# Mutating an antibody Fv against a DUF551 protein

An aspartate in a strand, directly after a proline and a leucine, lay at the heart of the site on the target, a DUF551 domain-containing protein from Enterobacterales. Nearby loops presented methionine, isoleucine, lysines and backbone groups available for hydrogen bonding.

Target sequence: MNWTSVKFKMPETTKMISWFIVNTAKGVGVTTYSPLDGFSTTVFIDNSEYHGVEVTHWIPIPPPPAE

Starting Fv: VH: QVQLVQSGAEVKKPGASVKVSCKASGYSFLNHFVHWVRQAPGQGLEWMGRIDPALGDTKYAPRLQDRVTMTRDTSTSTVYMELSSLRSEDTAVYYCARLSIIDRVYWGQGTTVTVSS VL: DVVMTQSPLSLPVTLGQPASISCKSSQSFDDEDRSLGFNWFQQRPGQSPRRLIYEISKRDSGVPDRFSGSGSGTDFTLKISRVEAEDVGVYYCMQQYQYPFTFGQGTRLEIK

Here is the predicted structure of the unmutated complex.
């Protein structure tokens, strides 16, 4: 999987809230995206919660491994 | 702190256009949609549309889609709403807002647009 | 479009008495995903709107606990347990789970 820049494309999702791996100035973390209001202002990095952090890139969270 | 600061009041003639600005600060401008909502005097709220500031992608209310255009300037963190072919029924307060499902909601102070001959 | 229908449209209330506002939607909020998009807003005279309730029943930051939201399916209610003078204004239900986003007509709450 490759990073996608928010300047190129936003996630295409059908659920009102979905989780993504995101790149930020504070590091790589996870946050939520809604196709109706964008990325959450809250990003989780290394068990810490950061607010107001800009997401620059995203990757879909892969499904759990089989078996 | 999050702020949405709108341009000042406008008086227009029927058939003209108006362009209202909304300058965002205190948050990651590219990460959140900006919505426009208007309110005619003594009336309820009407959602007009929204813009994704990262891509400039828009979604408009069907009633207005032929007359409304939303744009943004990422270098100034500013969104714009332009309404053309103005009618007296377009007299309203126009708000920009950062609406959200899971985050806080913020509104601009409103811009009064008066359409009269 | 999802039509949101409020009643009553005018609500005179005596200070300290309860108030109840109904909102009916033309489409069901019968799953957890859609329920995320049901909100109540308050607009005091001369001010921008303010969100009171999100996810049907969750109070937004700084909203007094005398405000409560409830409902399911197509029927939703905002309650104020004891009306105070500062509660004067117009209350709107709103859906934001599909475009175009839509508001109820508004309920004007006044002290009689």
């Amino acid at each position: 999987m490759n990073w996608t820049s928010v300047k190129f494309k936003m996630p295409e999702t059908t659920k009102m809230i979905s989780w993504f791996i995101v790149n930020t100035a504070k590091g790589v973390g996870v946050t939520t995206y809604s196709p109706l209001d964008g990325f959450s202002t809250t990003v989780f990095i290394d068990n810490s919660e950061y607010h107001g952090v800009e997401v620059t890139h995203w990757i879909p969270i892969p499904p759990p491994p089989a078996e | 702190q999050v702020q949405l600061v709108q341009s000042g009041a406008e008086v227009k003639k029927p058939g003209a256009s108006v362009k209202v600005s909304c300058k965002a600060s205190g948050y990651s401008f590219l990460n959140h949609f900006v919505h426009w909502v208007r309110q005619a005097p003594g009336q309820g709220l009407e959602w007009m549309g929204r813009i994704d500031p990262a891509l400039g992608d828009t979604k408009y209310a069907p009633r207005l889609q032929d007359r409304v255009t939303m744009t943004r300037d990422t270098s100034t963190s500013t969104v714009y709403m332009e309404l053309s072919s103005l009618r007296s029924e377009d007299t309203a307060v126009y708000y920009c807002a950062r609406l959200s499902i899971i985050d806080r909601v913020y509104w601009g102070q409103g811009t009064t647009v008066t359409v009269s001959s | 479009d999802v039509v949101m229908t409020q009643s009553p449209l005018s609500l005179p209330v005596t200070l300290g008495q309860p108030a109840s506002i109904s909102c009916k939607s033309s489409q069901s909020f019968d799953d957890e995903d859609r329920s995320l998009g049901f909100n109540w807003f308050q607009q005091r005279p001369g001010q921008s709107p303010r969100r009171l309730i999100y996810e049907i029943s969750k109070r937004d930051s700084g909203v007094p606990d005398r405000f409560s939201g409830s409902g399911s399916g197509t029927d939703f209610t905002l309650k104020i347990s004891r009306v105070e003078a500062e509660d004067v204004g117009v209350y709107y239900c709103m859906q934001q789970y599909q475009y175009p986003f839509t508001f109820g007509q508004g309920t004007r709450l006044e002290i009689k």

Binder residues carry the prefix H: (heavy chain) or L: (light chain), and target residues have none. Numbering is sequential along each chain. All structures and effects came from computation, and none was measured experimentally.

## L:D33V

The first candidate, L:D33V in CDR-L1, was predicted to bind far worse than the starting design and was dropped. The aspartate had rested against K15 and M16 and hydrogen-bonded to the M16 backbone. A valine side chain cannot make that bond, a plausible cause, although the mutant could not be placed reliably.

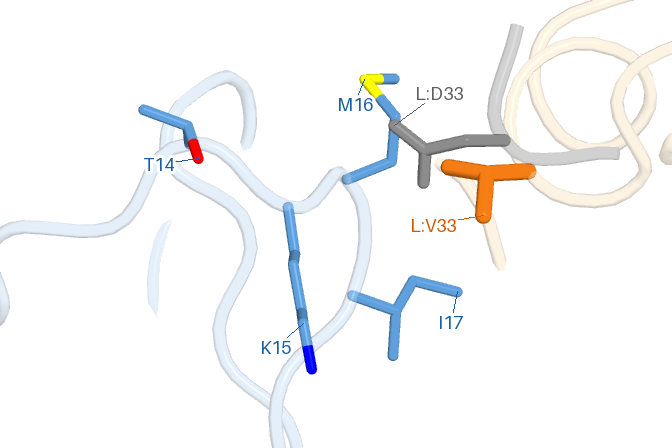
L:D33V beside K15, M16 and I17, with the old side chain gray, the new one orange and target residues blue. Only one of the repeated predictions is pictured each time, with dashes for its possible hydrogen bonds; the text follows the consensus of the predictions, so the two can differ.

## H:F33H

In CDR-H1, H:F33H left predicted affinity about the same. Phenylalanine had covered P35 through G38, whereas histidine lay against only L36 and D37 but formed hydrogen bonds with their backbones. Polar bonding may have offset the reduced packing. Phenylalanine was retained.

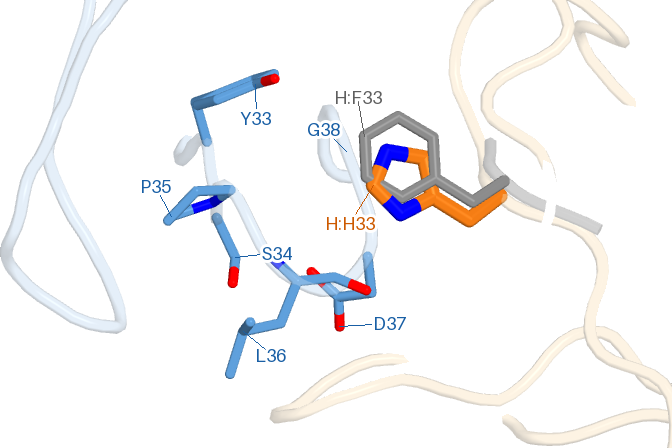
H:F33H alongside the target stretch from Y33 to G38.

## H:D103Y

Predicted affinity fell with H:D103Y in CDR-H3, and the starting design stood. The aspartate had contacted S40 and hydrogen-bonded to the T41 backbone. An aromatic ring may have been too large for this polar spot, but no dependable model was available to show it.

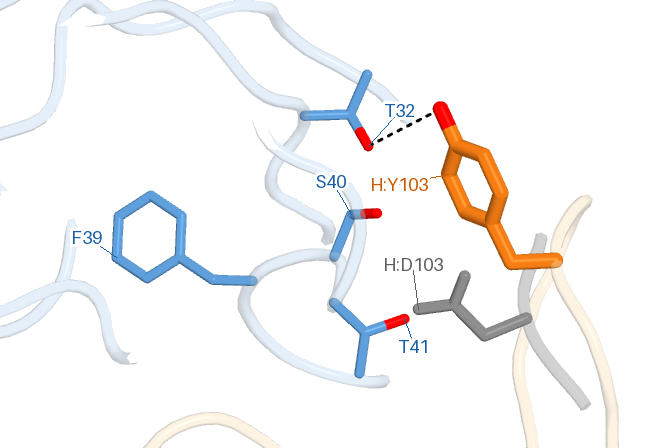
H:D103Y near F39, S40 and T41.

## H:H32Y and H:R98K

Combining H:H32Y in CDR-H1 with H:R98K in CDR-H3 was predicted to be harmful, and neither was kept. The histidine had bonded to the F39 backbone and touched S40 and T41, while the arginine only grazed T41. The new arrangement was uncertain, and the two effects could not be separated.

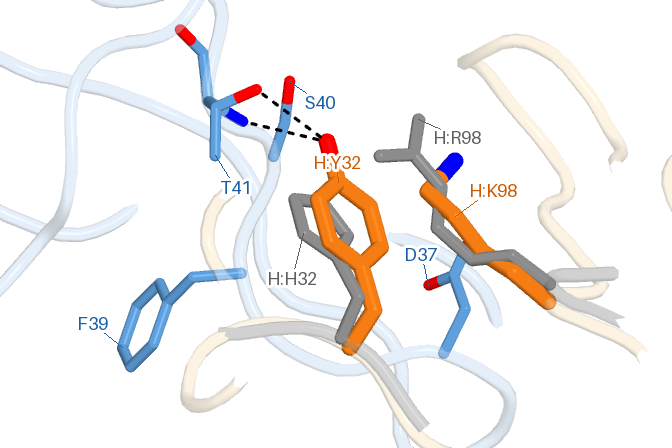
H:H32Y and H:R98K with D37, F39, S40 and T41.

## H:H32R and L:Q96M

With H:H32R and the CDR-L3 mutation L:Q96M, predicted affinity rose, giving a new best design so far. Arginine preserved the bond to the F39 backbone and, being long and positively charged, formed a salt bridge with D37. Methionine, like the glutamine before it, only brushed the target. Elsewhere, H:N31 and H:F33 gained hydrogen bonds to the backbones of V55 and D37, respectively. The salt bridge offered a plausible explanation, but neither mutation was tested alone.

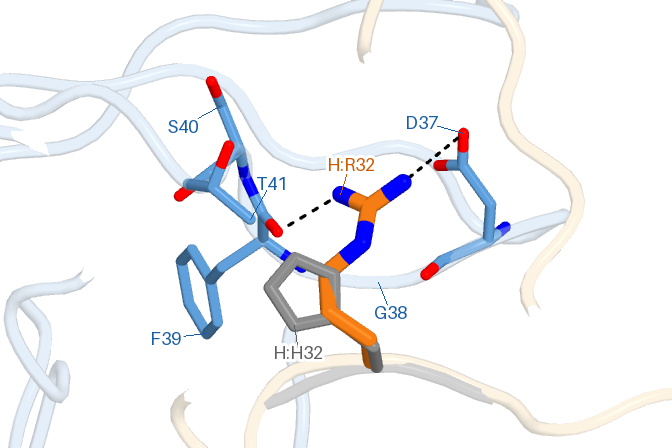
H:H32R beside the target stretch from D37 to T41.

## H:D52K

The charge reversal H:D52K in CDR-H2 was predicted to be helpful and was carried forward. Direct contacts explained little, since a faint touch on M10 gave way to one on target Y33. The benefit may have been indirect: H:H35 gained a hydrogen bond to the backbone of target L36, H:F33 reached target Y33, and H:I101 shifted from L36 to S34.

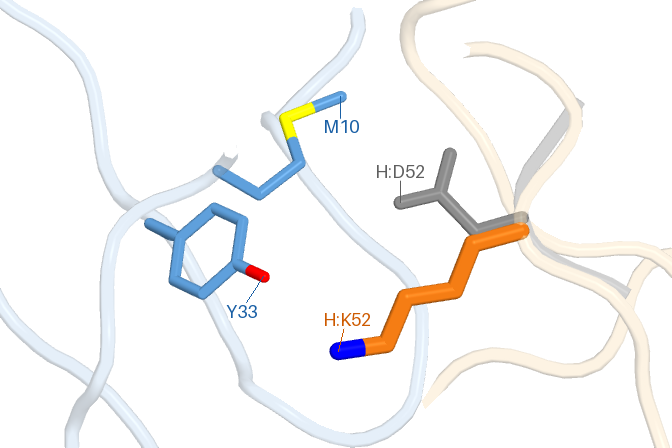
H:D52K with target residues M10 and Y33.

## L:Y97T

L:Y97T in CDR-L3 was predicted to be harmless, but offered no gain and was not adopted. Threonine lay against M16 as tyrosine had, suggesting that this contact did not require an aromatic ring.

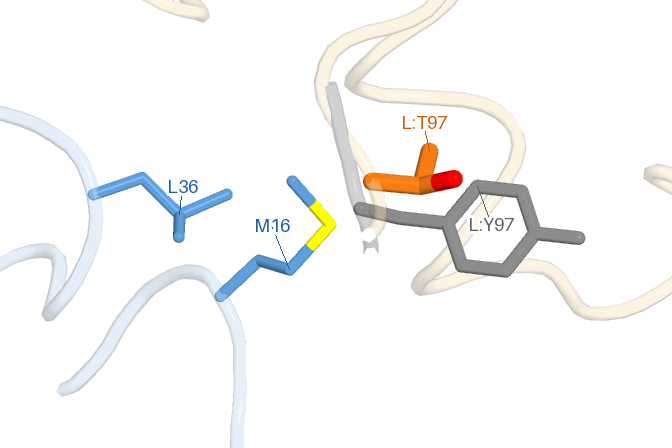
L:Y97T near target residues M16 and L36.

## L:G37E

Predicted affinity fell sharply with L:G37E in CDR-L1, which was discarded. Glycine had just reached M16, and glutamate found no stable partner. Meanwhile L:D33 lost K15, H:F33 lost P35, and H:H35 lost its backbone bond. Adding a side chain where there had been none probably disturbed the surrounding fit.

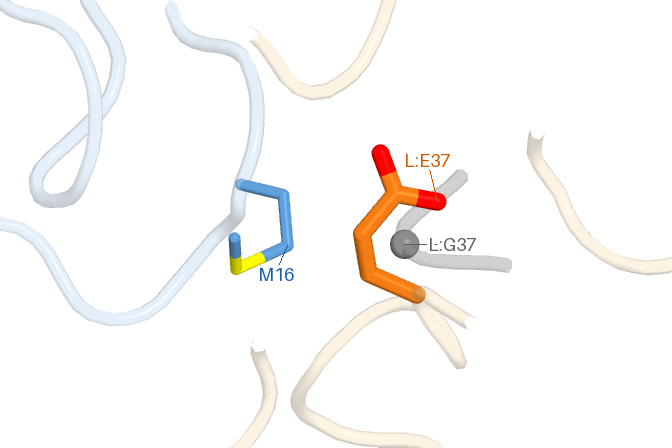
L:G37E next to M16.

## H:R32K and H:S100L

The candidate pairing H:R32K with H:S100L in CDR-H3 was predicted to bind worse than the best design so far and was set aside. Lysine kept the bonds to the D37 and F39 backbones but lacked the salt bridge. Leucine touched D37 without supplying serine's hydrogen bond. The carboxylate may have been left poorly compensated beside a bulky nonpolar group.

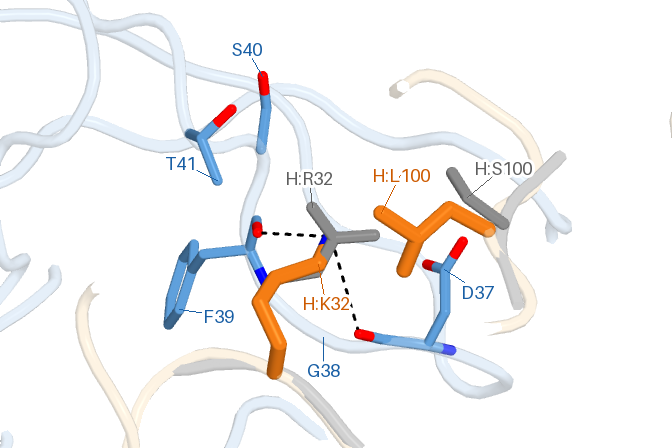
H:R32K and H:S100L around D37, F39 and T41.

## H:L30D and H:R32K

When H:R32K was instead paired with H:L30D, also in CDR-H1, predicted affinity held steady, and neither was adopted. This time lysine did form the salt bridge with D37. Aspartate replaced leucine's packing against K7 with a salt bridge, but also approached the negative E54, so attraction and repulsion may have cancelled.

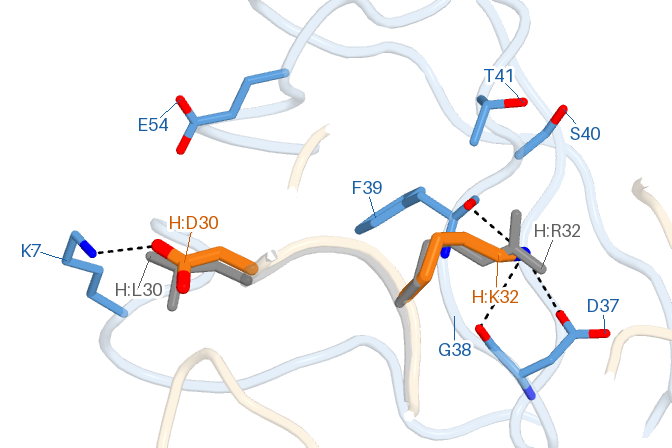
H:L30D and H:R32K with K7, D37, F39 and E54.

## H:R98G and L:G37R

Together, H:R98G and L:G37R were predicted to be very harmful, and both were rejected. The former removed a marginal contact with T41. The new light-chain arginine lay against M16, yet H:F33 lost target Y33 and P35, and H:H35 again lost its bond. The resemblance to L:G37E, despite the opposite charge, suggested crowding, although H:R98G could also have contributed.

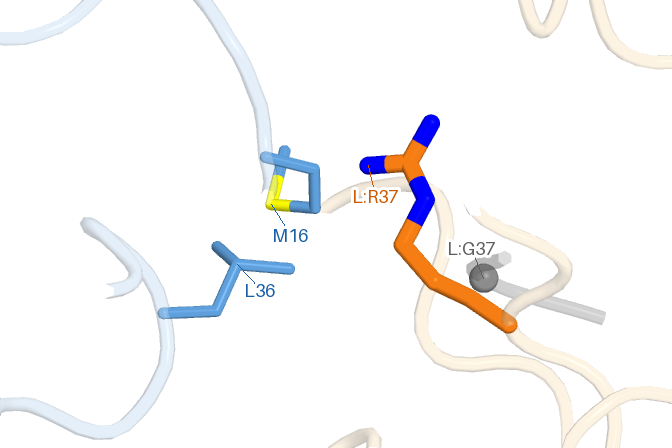
L:G37R beside target residues M16 and L36.

## H:L55Q and H:S100A

The candidate carrying H:L55Q in CDR-H2 and H:S100A was predicted to bind better and became the best design so far. Where leucine had leaned on K7, glutamine hydrogen-bonded to the V6 backbone and lay along F8 and K9, a fitting role for an amide beside a loop. Alanine gave up serine's bond to D37, and H:I101 returned from S34 to target L36. That bond thus appeared dispensable here, though the gain could not be assigned to either mutation.

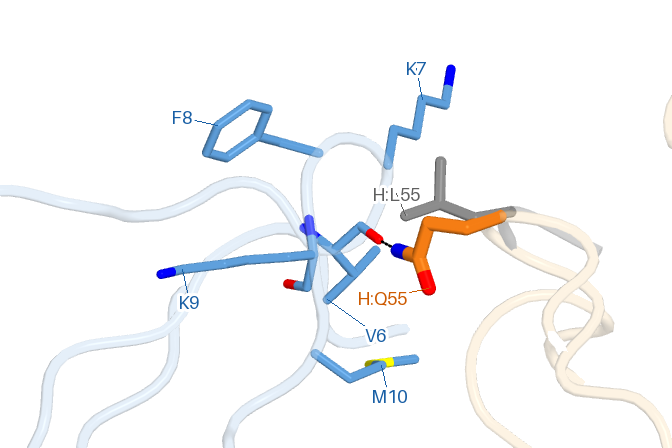
H:L55Q along the target stretch from V6 to M10.

## L:F101L

Predicted affinity rose with L:F101L in CDR-L3, which was kept. Leucine made less contact with target L36 than phenylalanine had, but L:Y99 gained a hydrogen bond to the P35 backbone. H:D103 gained one to T41, while also nearing the like-charged D37. The smaller side chain may have let its neighbours settle more favorably.

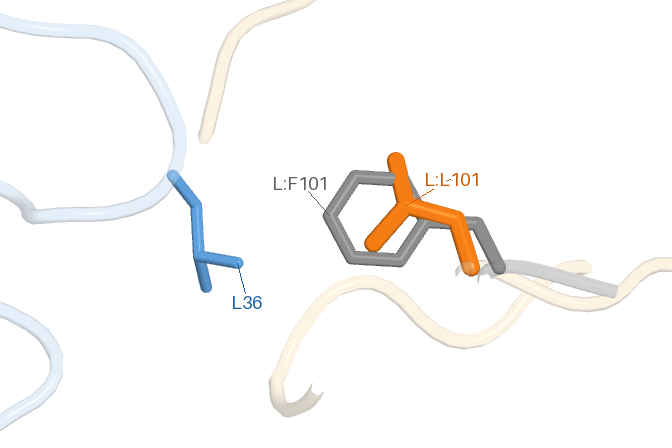
L:F101L next to target L36.

## H:D103N and L:G37Y

With H:D103N and L:G37Y, the design was predicted to bind far worse, and the pair was dropped. Asparagine removed the negative charge near D37 and still bonded to T41, though no longer to its backbone. Tyrosine lay against M16, while L:D33 lost both its packing and its backbone bond. Displacement of L:D33 seemed a likely cause, leaving the asparagine's own effect unknown.

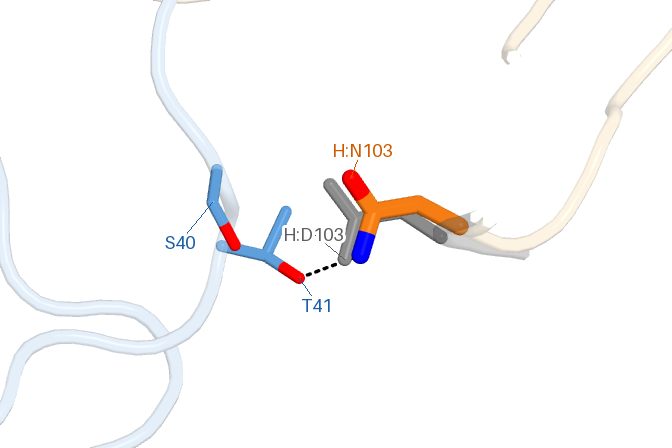
H:D103N near S40 and T41.

## H:I102V and L:Y97H

H:I102V in CDR-H3, combined with L:Y97H, was predicted to be neutral, and neither was retained. The shorter valine nearly lost contact with I17, while histidine took over tyrosine's contact with M16. Both positions appeared tolerant.

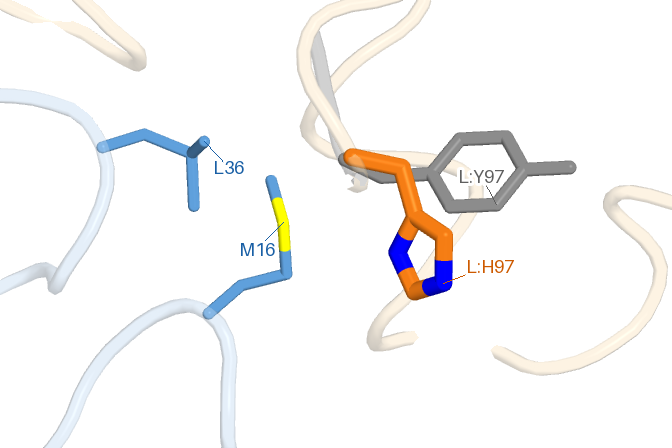
L:Y97H with target residues M16 and L36.

## The resulting design

The best design overall carried H:H32R, H:D52K, H:L55Q, H:S100A, L:Q96M and L:F101L. It was predicted to bind far better than the start, and its interface was modelled with confidence.

Final Fv: VH: QVQLVQSGAEVKKPGASVKVSCKASGYSFLNRFVHWVRQAPGQGLEWMGRIKPAQGDTKYAPRLQDRVTMTRDTSTSTVYMELSSLRSEDTAVYYCARLAIIDRVYWGQGTTVTVSS VL: DVVMTQSPLSLPVTLGQPASISCKSSQSFDDEDRSLGFNWFQQRPGQSPRRLIYEISKRDSGVPDRFSGSGSGTDFTLKISRVEAEDVGVYYCMQMYQYPLTFGQGTRLEIK

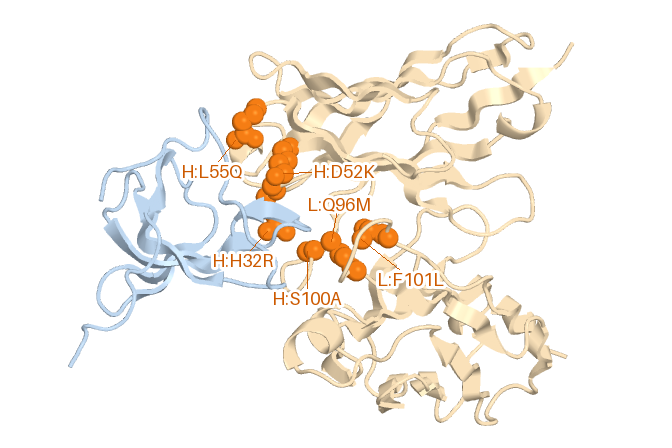
The whole final complex, with the target pale blue, the binder pale orange and side chains that differ from the start as orange spheres.

## What the predictions favored

The predictions favored a binder centred on D37, with a long positive side chain at H:32 for the salt bridge and backbone hydrogen bonds from H:F33 and H:I101. Either ring tried at H:33 served. Nonpolar packing came from H:I101 and L:L36 against M16 and I17, and from L:M96 and L:Y99 against target L36. Around this core, polar side chains at H:28, H:31, H:35, H:55, H:103 and L:33 bonded to the target's backbone.

Lysine at H:52 and leucine at L:101 were preferred despite little direct contact, and a small residue appeared to suit H:100. The predictions argued against valine at L:33, against tyrosine at H:103 and, most consistently, against replacing L:G37 with a large side chain, whether acidic, basic or aromatic.